# A nanobody against a dinitrogenase iron-molybdenum cofactor biosynthesis domain

The chemical problem at this site is a mixed surface, where strands meet a helix and nonpolar side chains lie among acids and bases. A binder has to cover some of these groups without stripping water from charges it cannot pair. The target was a bacterial dinitrogenase iron-molybdenum cofactor biosynthesis domain-containing protein, and the binder was a nanobody. Binding was never measured; all structures and outcomes here are computed predictions.

Target sequence: MKIAIPLFKERVSPHFGSSSRLLLVETNGRKISQEAKWEVGAGSPVEMARRLVDLGVEKLICGGIQSYCKEWLIKKGLIVVDNQKGAAEEIIRNLLQSER

Starting nanobody: QVQLVESGGGLVQAGGSLRLSCAASGITSSIITMGWYRQAPGKERELVAGILISSGSTYYADSVKGRFTISRDNAKNTVYLQMNSLKPEDTAVYYCAAGRGFLFTKAYWGQGTQVTVSS

This is the structural model for those sequences.
């Protein structure tokens, strides 16, 4: 599973597209196979959405997101889990424990 | 066939600079990212910097942000890594990668170029 979390510090960014950092995680079952924190250029929600699609992200875990961006990402095949908050690493750890 | 040839490695004093080059041939439209990994002896390979081919968006590891700059020359299919303010902990083999997928999971790799930073 290829997962992206826009960051503010080490937490889920409260606003999609305003973040200049992404936590990128690939999982294989219960294990993280790769992880990176990427510094992306500041941009718009539209630019961030395009980056996620171009990077091959399958699941977005984010805070608030504009409806048109969420709908566009879903149309591109992403699972969007919005309105999340808290430490990004803890969210990933909890996801791996659920094995989903 | 995709082939990647790194150059520009060497020995340098702490605080110095090096510029790595990665000449790519056989690049296809399926390649979406290019970048640099490094591996120090006894350590896991780590992503250093990446660039998204479609937009030119760049990505950096926190450990190199502000010191390293990735760029590319689209006409020559060449990617560069400008490394400034080098530290002994930057000592590693640096690998060029050209990725078809997320985090370079389906990547082509170069053979690597050694960078050694003396204190």
């Amino acid at each position: 599973m290829k997962i992206a979390i826009p960051l503010f510090k080490e937490r889920v960014s409260p606003h999609f597209g305003s973040s200049s950092r992404l936590l990128l995680v690939e999982t294989n079952g219960r294990k993280i196979s790769q992880e990176a924190k990427w510094e992306v250029g500041a941009g718009s929600p539209v630019e961030m959405a395009r980056r996620l699609v171009d990077l091959g992200v399958e699941k977005l875990i984010c805070g608030g997101i504009q409806s048109y961006c969420k709908e566009w990402l879903i149309k591109k095949g992403l699972i969007v889990v919005d309105n999340q908050k808290g430490a990004a690493e803890e969210i990933i750890r909890n996801l791996l424990q659920s094995e989903r | 066939q995709v082939q990647l040839v790194e150059s520009g490695g060497g020995l340098v004093q702490a605080g110095g600079s090096l510029r790595l080059s990665c000449a790519a041939s056989g690049i296809t439209s399926s390649i979406i990212t290019m970048g640099w990994y490094r591996q120090a002896p006894g350590k896991e390979r780590e992503l250093v910097a990446g660039i998204l081919i479609s937009s030119g968006s760049t990505y950096y590891a926190d450990s190199v942000k502000g010191r390293f700059t990735i760029s590319r020359d689209n006409a020559k299919n060449t990617v560069y890594l400008q490394m400034n303010s080098l530290k002994p902990e930057d000592t590693a083999v640096y690998y060029c990668a050209a990725g078809r997928g997320f985090l370079f999971t389906k990547a082509y790799w170069g053979q690597g170029t050694q960078v050694t930073v003396s204190s």

Numbering runs sequentially along each chain rather than following an antibody scheme. Every mutant carried swaps in the nanobody and was compared with the template, the best design up to that point.

## The CDR3 and CDR2 loops

Grafting p.Gly101Met/p.Phe102Arg onto the starting design loosened its predicted grip on the target. The swaps gave CDR3 a side chain in place of a flexible glycine and a charge in place of a ring. Neither design settled into a credible pose, so contacts could not explain the loss.

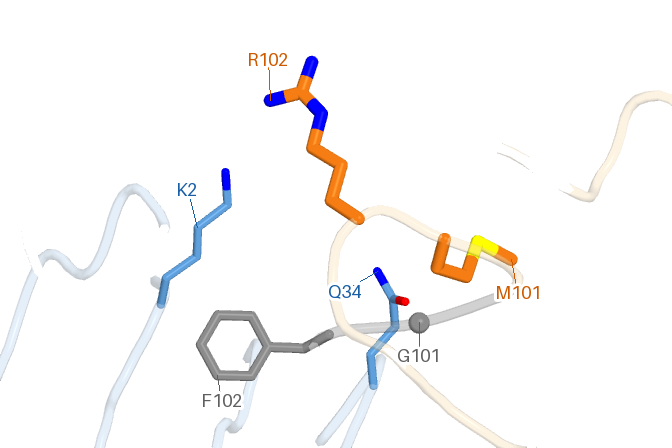
p.Gly101Met/p.Phe102Arg with target Lys2 and Gln34, the old binder overlaid on the new pose; old side chains are gray, new ones orange and target residues blue. In every panel, a dashed line is a polar contact in that particular model; the text follows the consensus of the predictions, so the two can differ.

Introduced into CDR2, p.Ser57Arg/p.Tyr59His was a predicted setback for binding. The placement remained too uncertain to assess either the long cation or the smaller ring, and the starting design stayed the template.

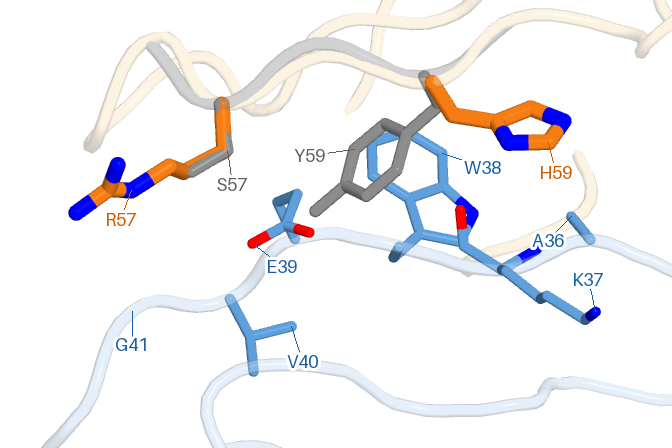
p.Ser57Arg/p.Tyr59His with target Ala36 through Gly41, the old binder overlaid on the new pose.

Relative to the template, p.Ser55Asp/p.Ser57Gly strengthened the modelled association, and both CDR2 swaps were carried forward. A defined pose emerged, with binder Asp55 lying against Arg51 of the target's helix and forming a salt bridge to it. Binder Gly57 only grazed target Trp38, Glu39 and Val40. The charge pair plausibly anchored the loop while glycine let it fit closely, though their contributions were not separated.

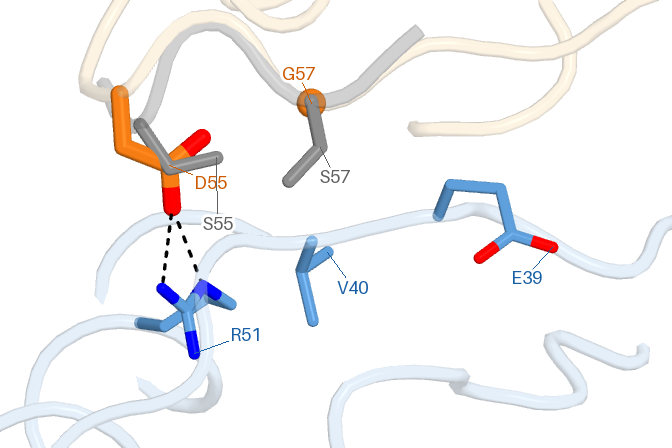
p.Ser55Asp/p.Ser57Gly with target Glu39, Val40 and Arg51, the old binder overlaid on the new pose.

## The target's strands

In the modelled complex, the p.Thr58Lys/p.Phe102Leu mutant bound less favorably than the template. Binder position 58 kept its main-chain hydrogen bond to target Glu39, which needs no particular side chain. In CDR3, Phe102 had rested on target Lys2, Leu24, Val25, Glu26 and Leu55, whereas leucine merely brushed Trp38. Vacating that patch may have contributed to the loss.

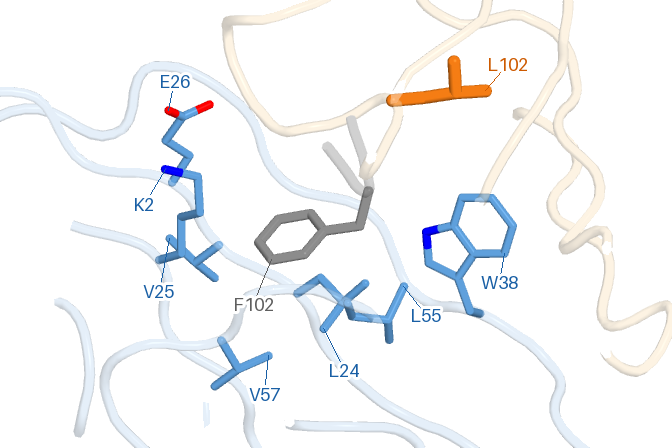
p.Phe102Leu with target Lys2, Leu24, Val25, Glu26 and Trp38.

The flag on p.Leu103Lys/p.Thr105Tyr was a possible loss of predicted affinity. Binder Leu103 had lain along target Gln34, Glu35 and Ala36, but lysine made only faint contact with Gln34 and Glu35 and gained no salt bridge. Binder position 105 traded target Glu26 for Gln34. A charge without a firm partner was probably a poor exchange for leucine's packing.

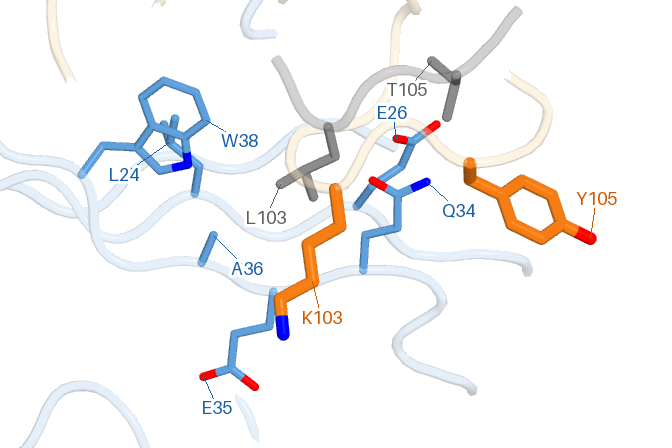
p.Leu103Lys/p.Thr105Tyr with target Glu26, Gln34, Glu35 and Ala36.

## CDR2 and the surface around target Trp38

With p.Ile51Phe/p.Leu52Ile, the predicted result was an improvement in binding, and this mutant became the template. Binder position 51 only skimmed target Trp38 with either side chain. Ile52 kept leucine's contacts with target Trp38 and Leu55 and also reached Arg51. CDR3 shifted too: Phe102 gained target Val57, and Leu103 left target Glu35 and Ala36 for Leu24 and Trp38. The benefit may have come from both loops fitting the nonpolar surface better.

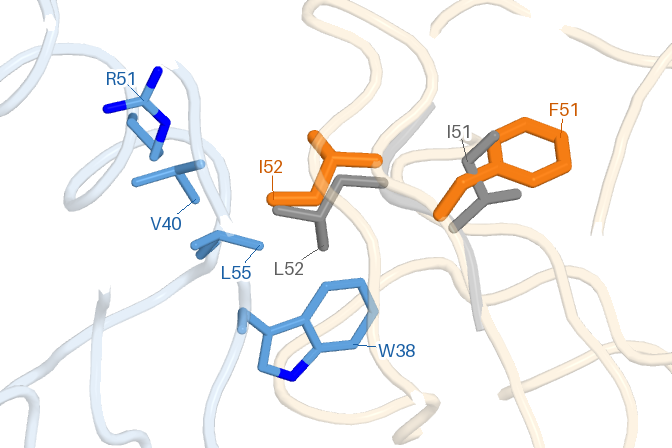
p.Ile51Phe/p.Leu52Ile with target Trp38, Val40, Arg51 and Leu55.

Grafting p.Gly50Trp/p.Ile52Phe onto the template greatly loosened its predicted grip. Where binder Gly50 had scarcely met target Trp38, tryptophan pressed on both Trp38 and Leu55. Binder Phe52 left Trp38 to sit on target Arg51, Asp54 and Leu55, and binder Phe104 lost Trp38 as well. Framework Asp62 formed a salt bridge with target Arg21, and framework Lys65 met target Glu39, suggesting that the added bulk had tipped the nanobody into another pose.

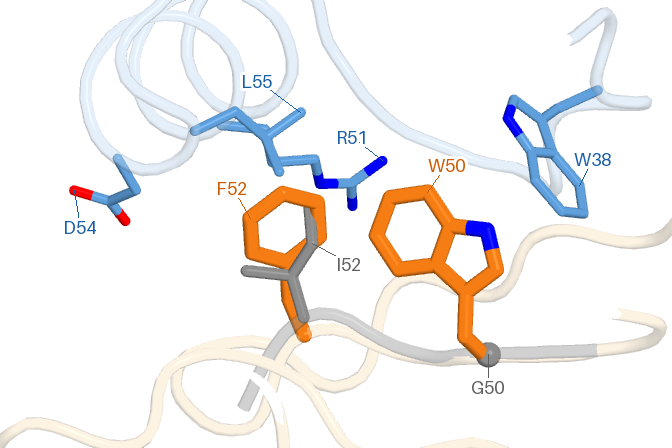
p.Gly50Trp/p.Ile52Phe with target Trp38, Arg51, Asp54 and Leu55, the old binder overlaid on the new pose.

Introduced into the template, p.Phe51Leu/p.Tyr59Phe was a setback for computed binding. Binder position 51 still grazed target Trp38, and the ring at 59 still covered target Ala36 and Trp38 without its hydroxyl. These unchanged contacts did not explain the decline.

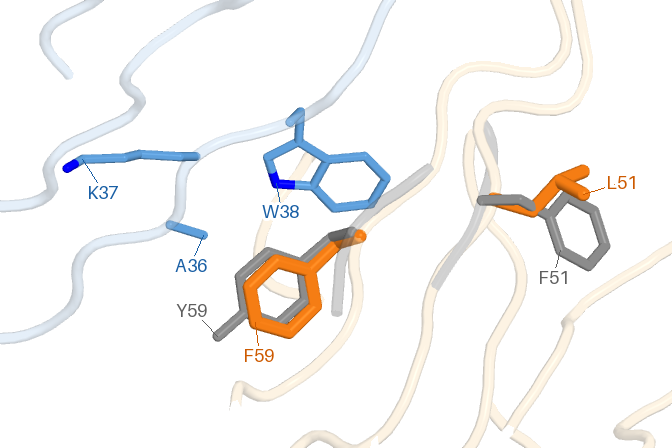
p.Phe51Leu/p.Tyr59Phe with target Ala36, Lys37 and Trp38.

Relative to the template, p.Ile52Phe/p.Asp55Ser sharply weakened the predicted association. Binder Phe52 retained target Trp38 and Leu55 but not Arg51, while Ser55 gave up the salt bridge and found no lasting partner. Both swaps thus withdrew from the target's arginine, a likely reason for the size of the loss.

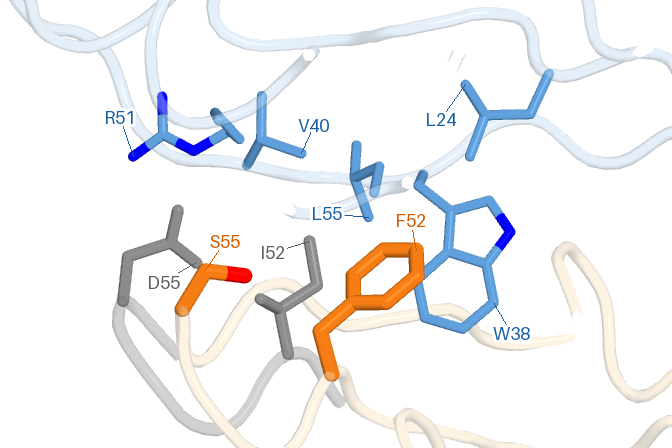
p.Ile52Phe/p.Asp55Ser with target Trp38, Arg51 and Leu55.

In the computed complex, the p.Ile52Leu/p.Gly57Ser mutant bound far less favorably than the template. Binder Leu52 slid from target Trp38 and Arg51 toward Asp54, keeping Leu55. Binder Ser57 gained packing on target Val40 and a hydrogen bond to Arg51, but CDR3's Leu103 and Phe104 both lost the target's tryptophan. Leucine at 52 had covered Trp38 earlier alongside Gly57, so even serine's small side chain may have displaced the loop.

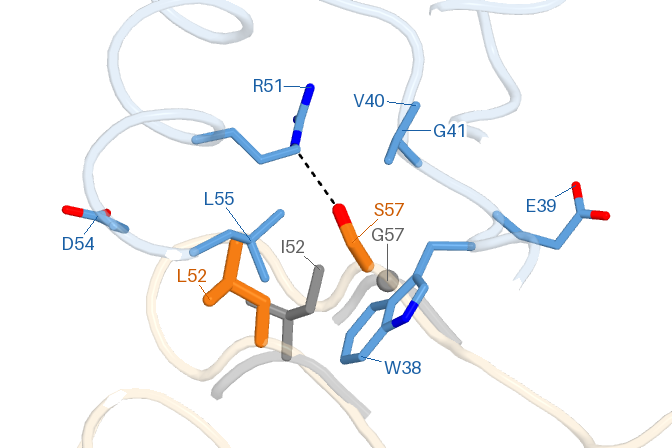
p.Ile52Leu/p.Gly57Ser with target Trp38, Val40, Arg51, Asp54 and Leu55.

The flag on p.Ile32His/p.Thr58Val was a possible drop in predicted affinity. In CDR1, Ile32 had rested on target Leu55; histidine instead lay against target Asp54 and hydrogen-bonded to its main chain. Binder Val58 preserved the backbone bond to target Glu39. The new polar contact may not have repaid the lost nonpolar one, although a cost from valine could not be excluded.

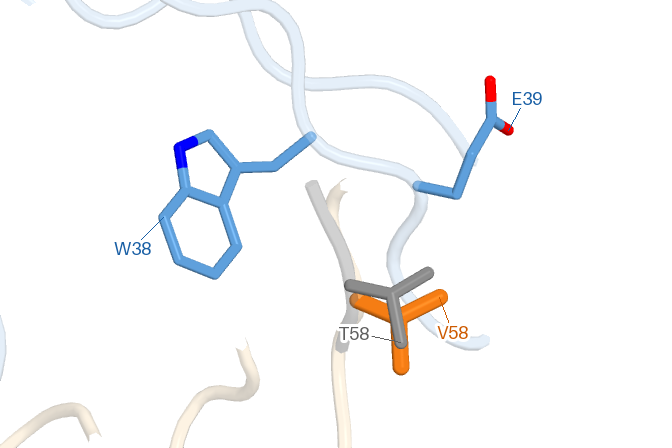
p.Thr58Val with target Trp38 and Glu39.

With p.Asp55Ser/p.Gly57Ser, the predicted result was a large loss of binding. Restoring both original serines removed the acid that paired with target Arg51 and the glycine beside target Trp38, Glu39 and Val40. The pose became uncertain again, supporting the idea that this CDR2 pair held the nanobody in place.

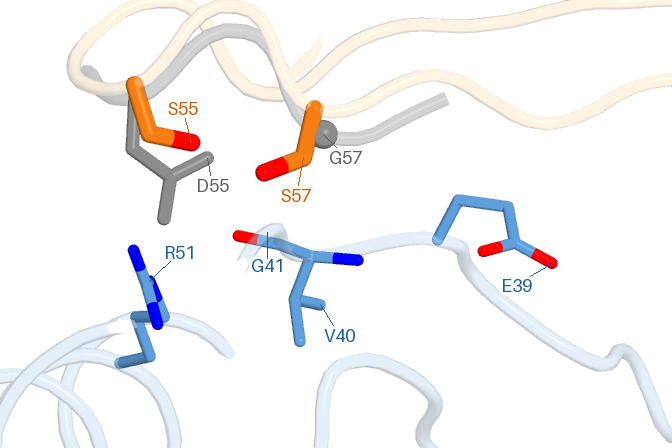
p.Asp55Ser/p.Gly57Ser with target Glu39, Val40, Gly41 and Arg51.

## CDR3 and its neighbors across the strands and helix

Grafting p.Thr33Tyr/p.Leu103Val onto the template severely loosened its modelled grip. CDR1's Thr33 had lightly touched target Trp38 and Leu55, but tyrosine kept no stable contact. Binder Val103 held target Trp38 while losing Leu24 and Gln34, and binder Phe102 lost target Val57. Valine may have been too short to span the strands here, though the tyrosine could also have disturbed the fit.

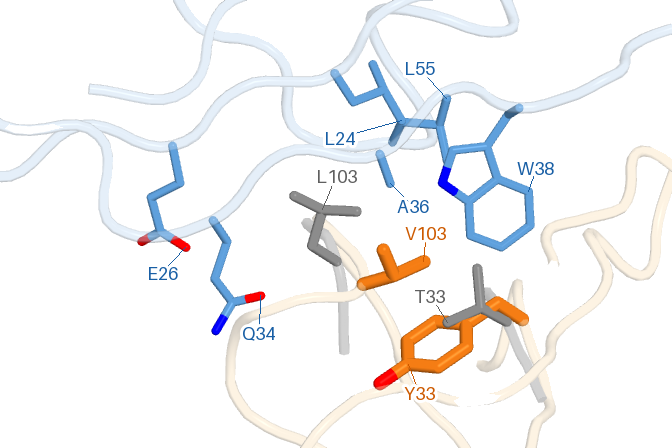
p.Thr33Tyr/p.Leu103Val with target Leu24, Gln34, Trp38 and Leu55.

Introduced into the template, p.Phe51Ile/p.Lys106Asn was a predicted improvement for binding, and both swaps were kept. Binder position 51 regained its original isoleucine and still only skimmed target Trp38. Neither lysine nor asparagine at 106 in CDR3 engaged the target steadily. Binder Asp55 added packing against target Arg51, but the swapped residues' own contacts left the gain unexplained.

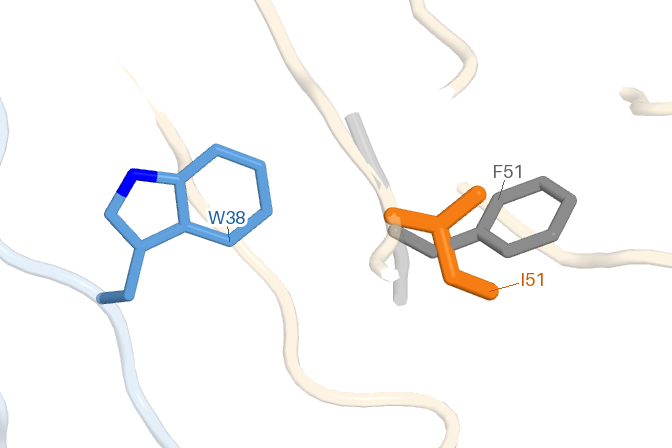
p.Phe51Ile with target Trp38.

Relative to this new template, p.Asp55Ser/p.Phe104Trp greatly weakened the computed association. Binder Ser55 lost the salt bridge and hardly reached target Arg51. The larger ring at binder position 104 moved from target Trp38 to Glu26, Gln34 and Ala36, while binder Leu103 lost target Leu24 and Gln34. Tryptophan may have crowded its neighbor, but the missing charge pair was an equally plausible cause.

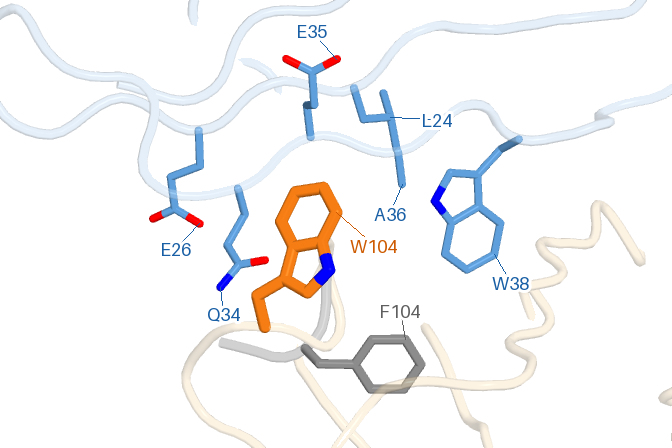
p.Phe104Trp with target Glu26, Gln34, Ala36 and Trp38.

In the predicted complex, the p.Leu103Arg/p.Thr105Arg mutant bound much less favorably than the template. Binder Arg103 kept target Gln34 and bonded to the Glu35 main chain, but abandoned Leu24 and Trp38. Binder Arg105 replaced threonine's hydrogen bonds to target Glu26 and Gln34 with a salt bridge to Glu26. Binder Phe102 gained target Trp38 and lost Val57, Phe104 lost Trp38, and Asp55 packed less closely on target Arg51. The new polar bonds apparently could not offset the disrupted packing.

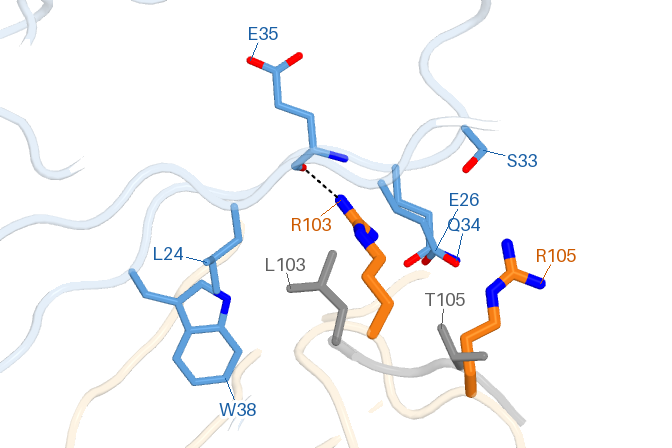
p.Leu103Arg/p.Thr105Arg with target Leu24, Glu26, Gln34, Glu35 and Trp38.

The flag on p.Phe102Val/p.Leu103Gln was probably no real change in predicted affinity, and the template stayed. Binder Val102 left phenylalanine's broad patch for target Trp38, while Gln103 kept target Leu24 and Trp38 and exchanged Gln34 for Ala36. Binder Ile32 gained target Asp54, Thr33 settled on target Trp38, and Arg100 bonded to the main chain of target Val53. Those gains may have balanced the packing lost by binder Ile52, Asp55 and Phe104. Evidently neither Phe102 nor Leu103 was indispensable.

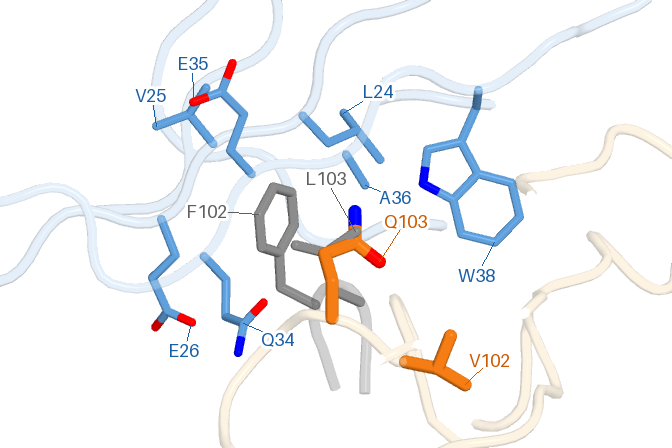
p.Phe102Val/p.Leu103Gln with target Leu24, Glu26, Gln34, Ala36 and Trp38.

With p.Asp55Phe/p.Phe102Tyr, the predicted result was a loss of binding. Binder Phe55 covered target Val40, Arg51 and Leu55 but could form no salt bridge. Binder Tyr102 kept much of the old patch, trading target Glu26 and Val57 for Leu55 and hydrogen bonds to the Ile3 and Val25 main chain. Binder Leu103 left target Trp38 for Val25 and Glu26. The extra packing perhaps compensated only partly for the lost charge pair.

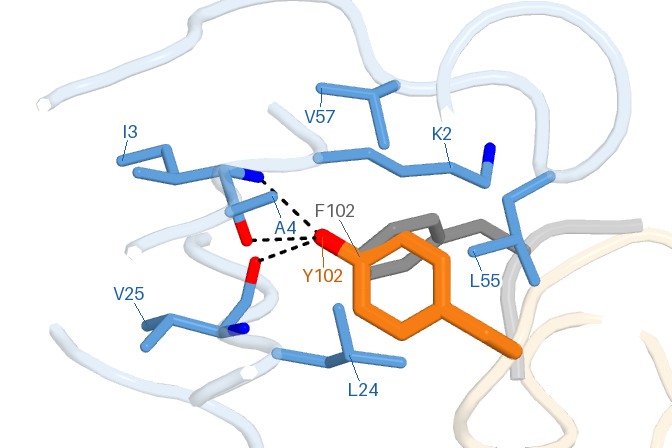
p.Phe102Tyr with target Lys2, Ile3, Leu24, Val25, Leu55 and Val57.

## The whole interface

The best design overall differed from the start by p.Leu52Ile/p.Ser55Asp/p.Ser57Gly/p.Lys106Asn. It was predicted to bind far better than the start, although confidence in its interface was only moderate.

Final nanobody: QVQLVESGGGLVQAGGSLRLSCAASGITSSIITMGWYRQAPGKERELVAGIIISDGGTYYADSVKGRFTISRDNAKNTVYLQMNSLKPEDTAVYYCAAGRGFLFTNAYWGQGTQVTVSS

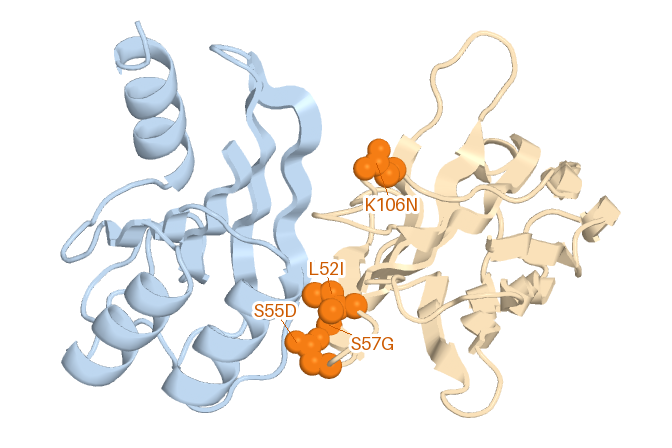
The final complex, with the target in pale blue, the binder in pale orange and side chains that differ from the start as orange spheres.

The predictions favored nonpolar cover of target Trp38 together with an acid facing target Arg51. In CDR2, that meant Asp55 for the salt bridge, a minimal Gly57, Ile52 on target Trp38 and Leu55, and Tyr59 on target Ala36 and Trp38. The main chain of binder position 58 paired with target Glu39, and CDR1's Ile32 added cover on target Leu55.

In CDR3, the favored arrangement placed Phe102 on the patch around target Leu24, Val25 and Val57, with Leu103 and Phe104 on target Trp38 and a small, polar Thr105 bonding to target Glu26 and Gln34. Valine at 102 with glutamine at 103 was a comparable alternative.

The predictions disfavored mutants that removed the binder's acid at 55, added a side chain at 57, put large rings at 33, 50, 52 or 104, or placed a positive charge at 103. Because every swap was tested with a partner, these preferences remain inferences. New hydrogen bonds and salt bridges did not rescue the mutants in which CDR3 packing on target Trp38 was disrupted.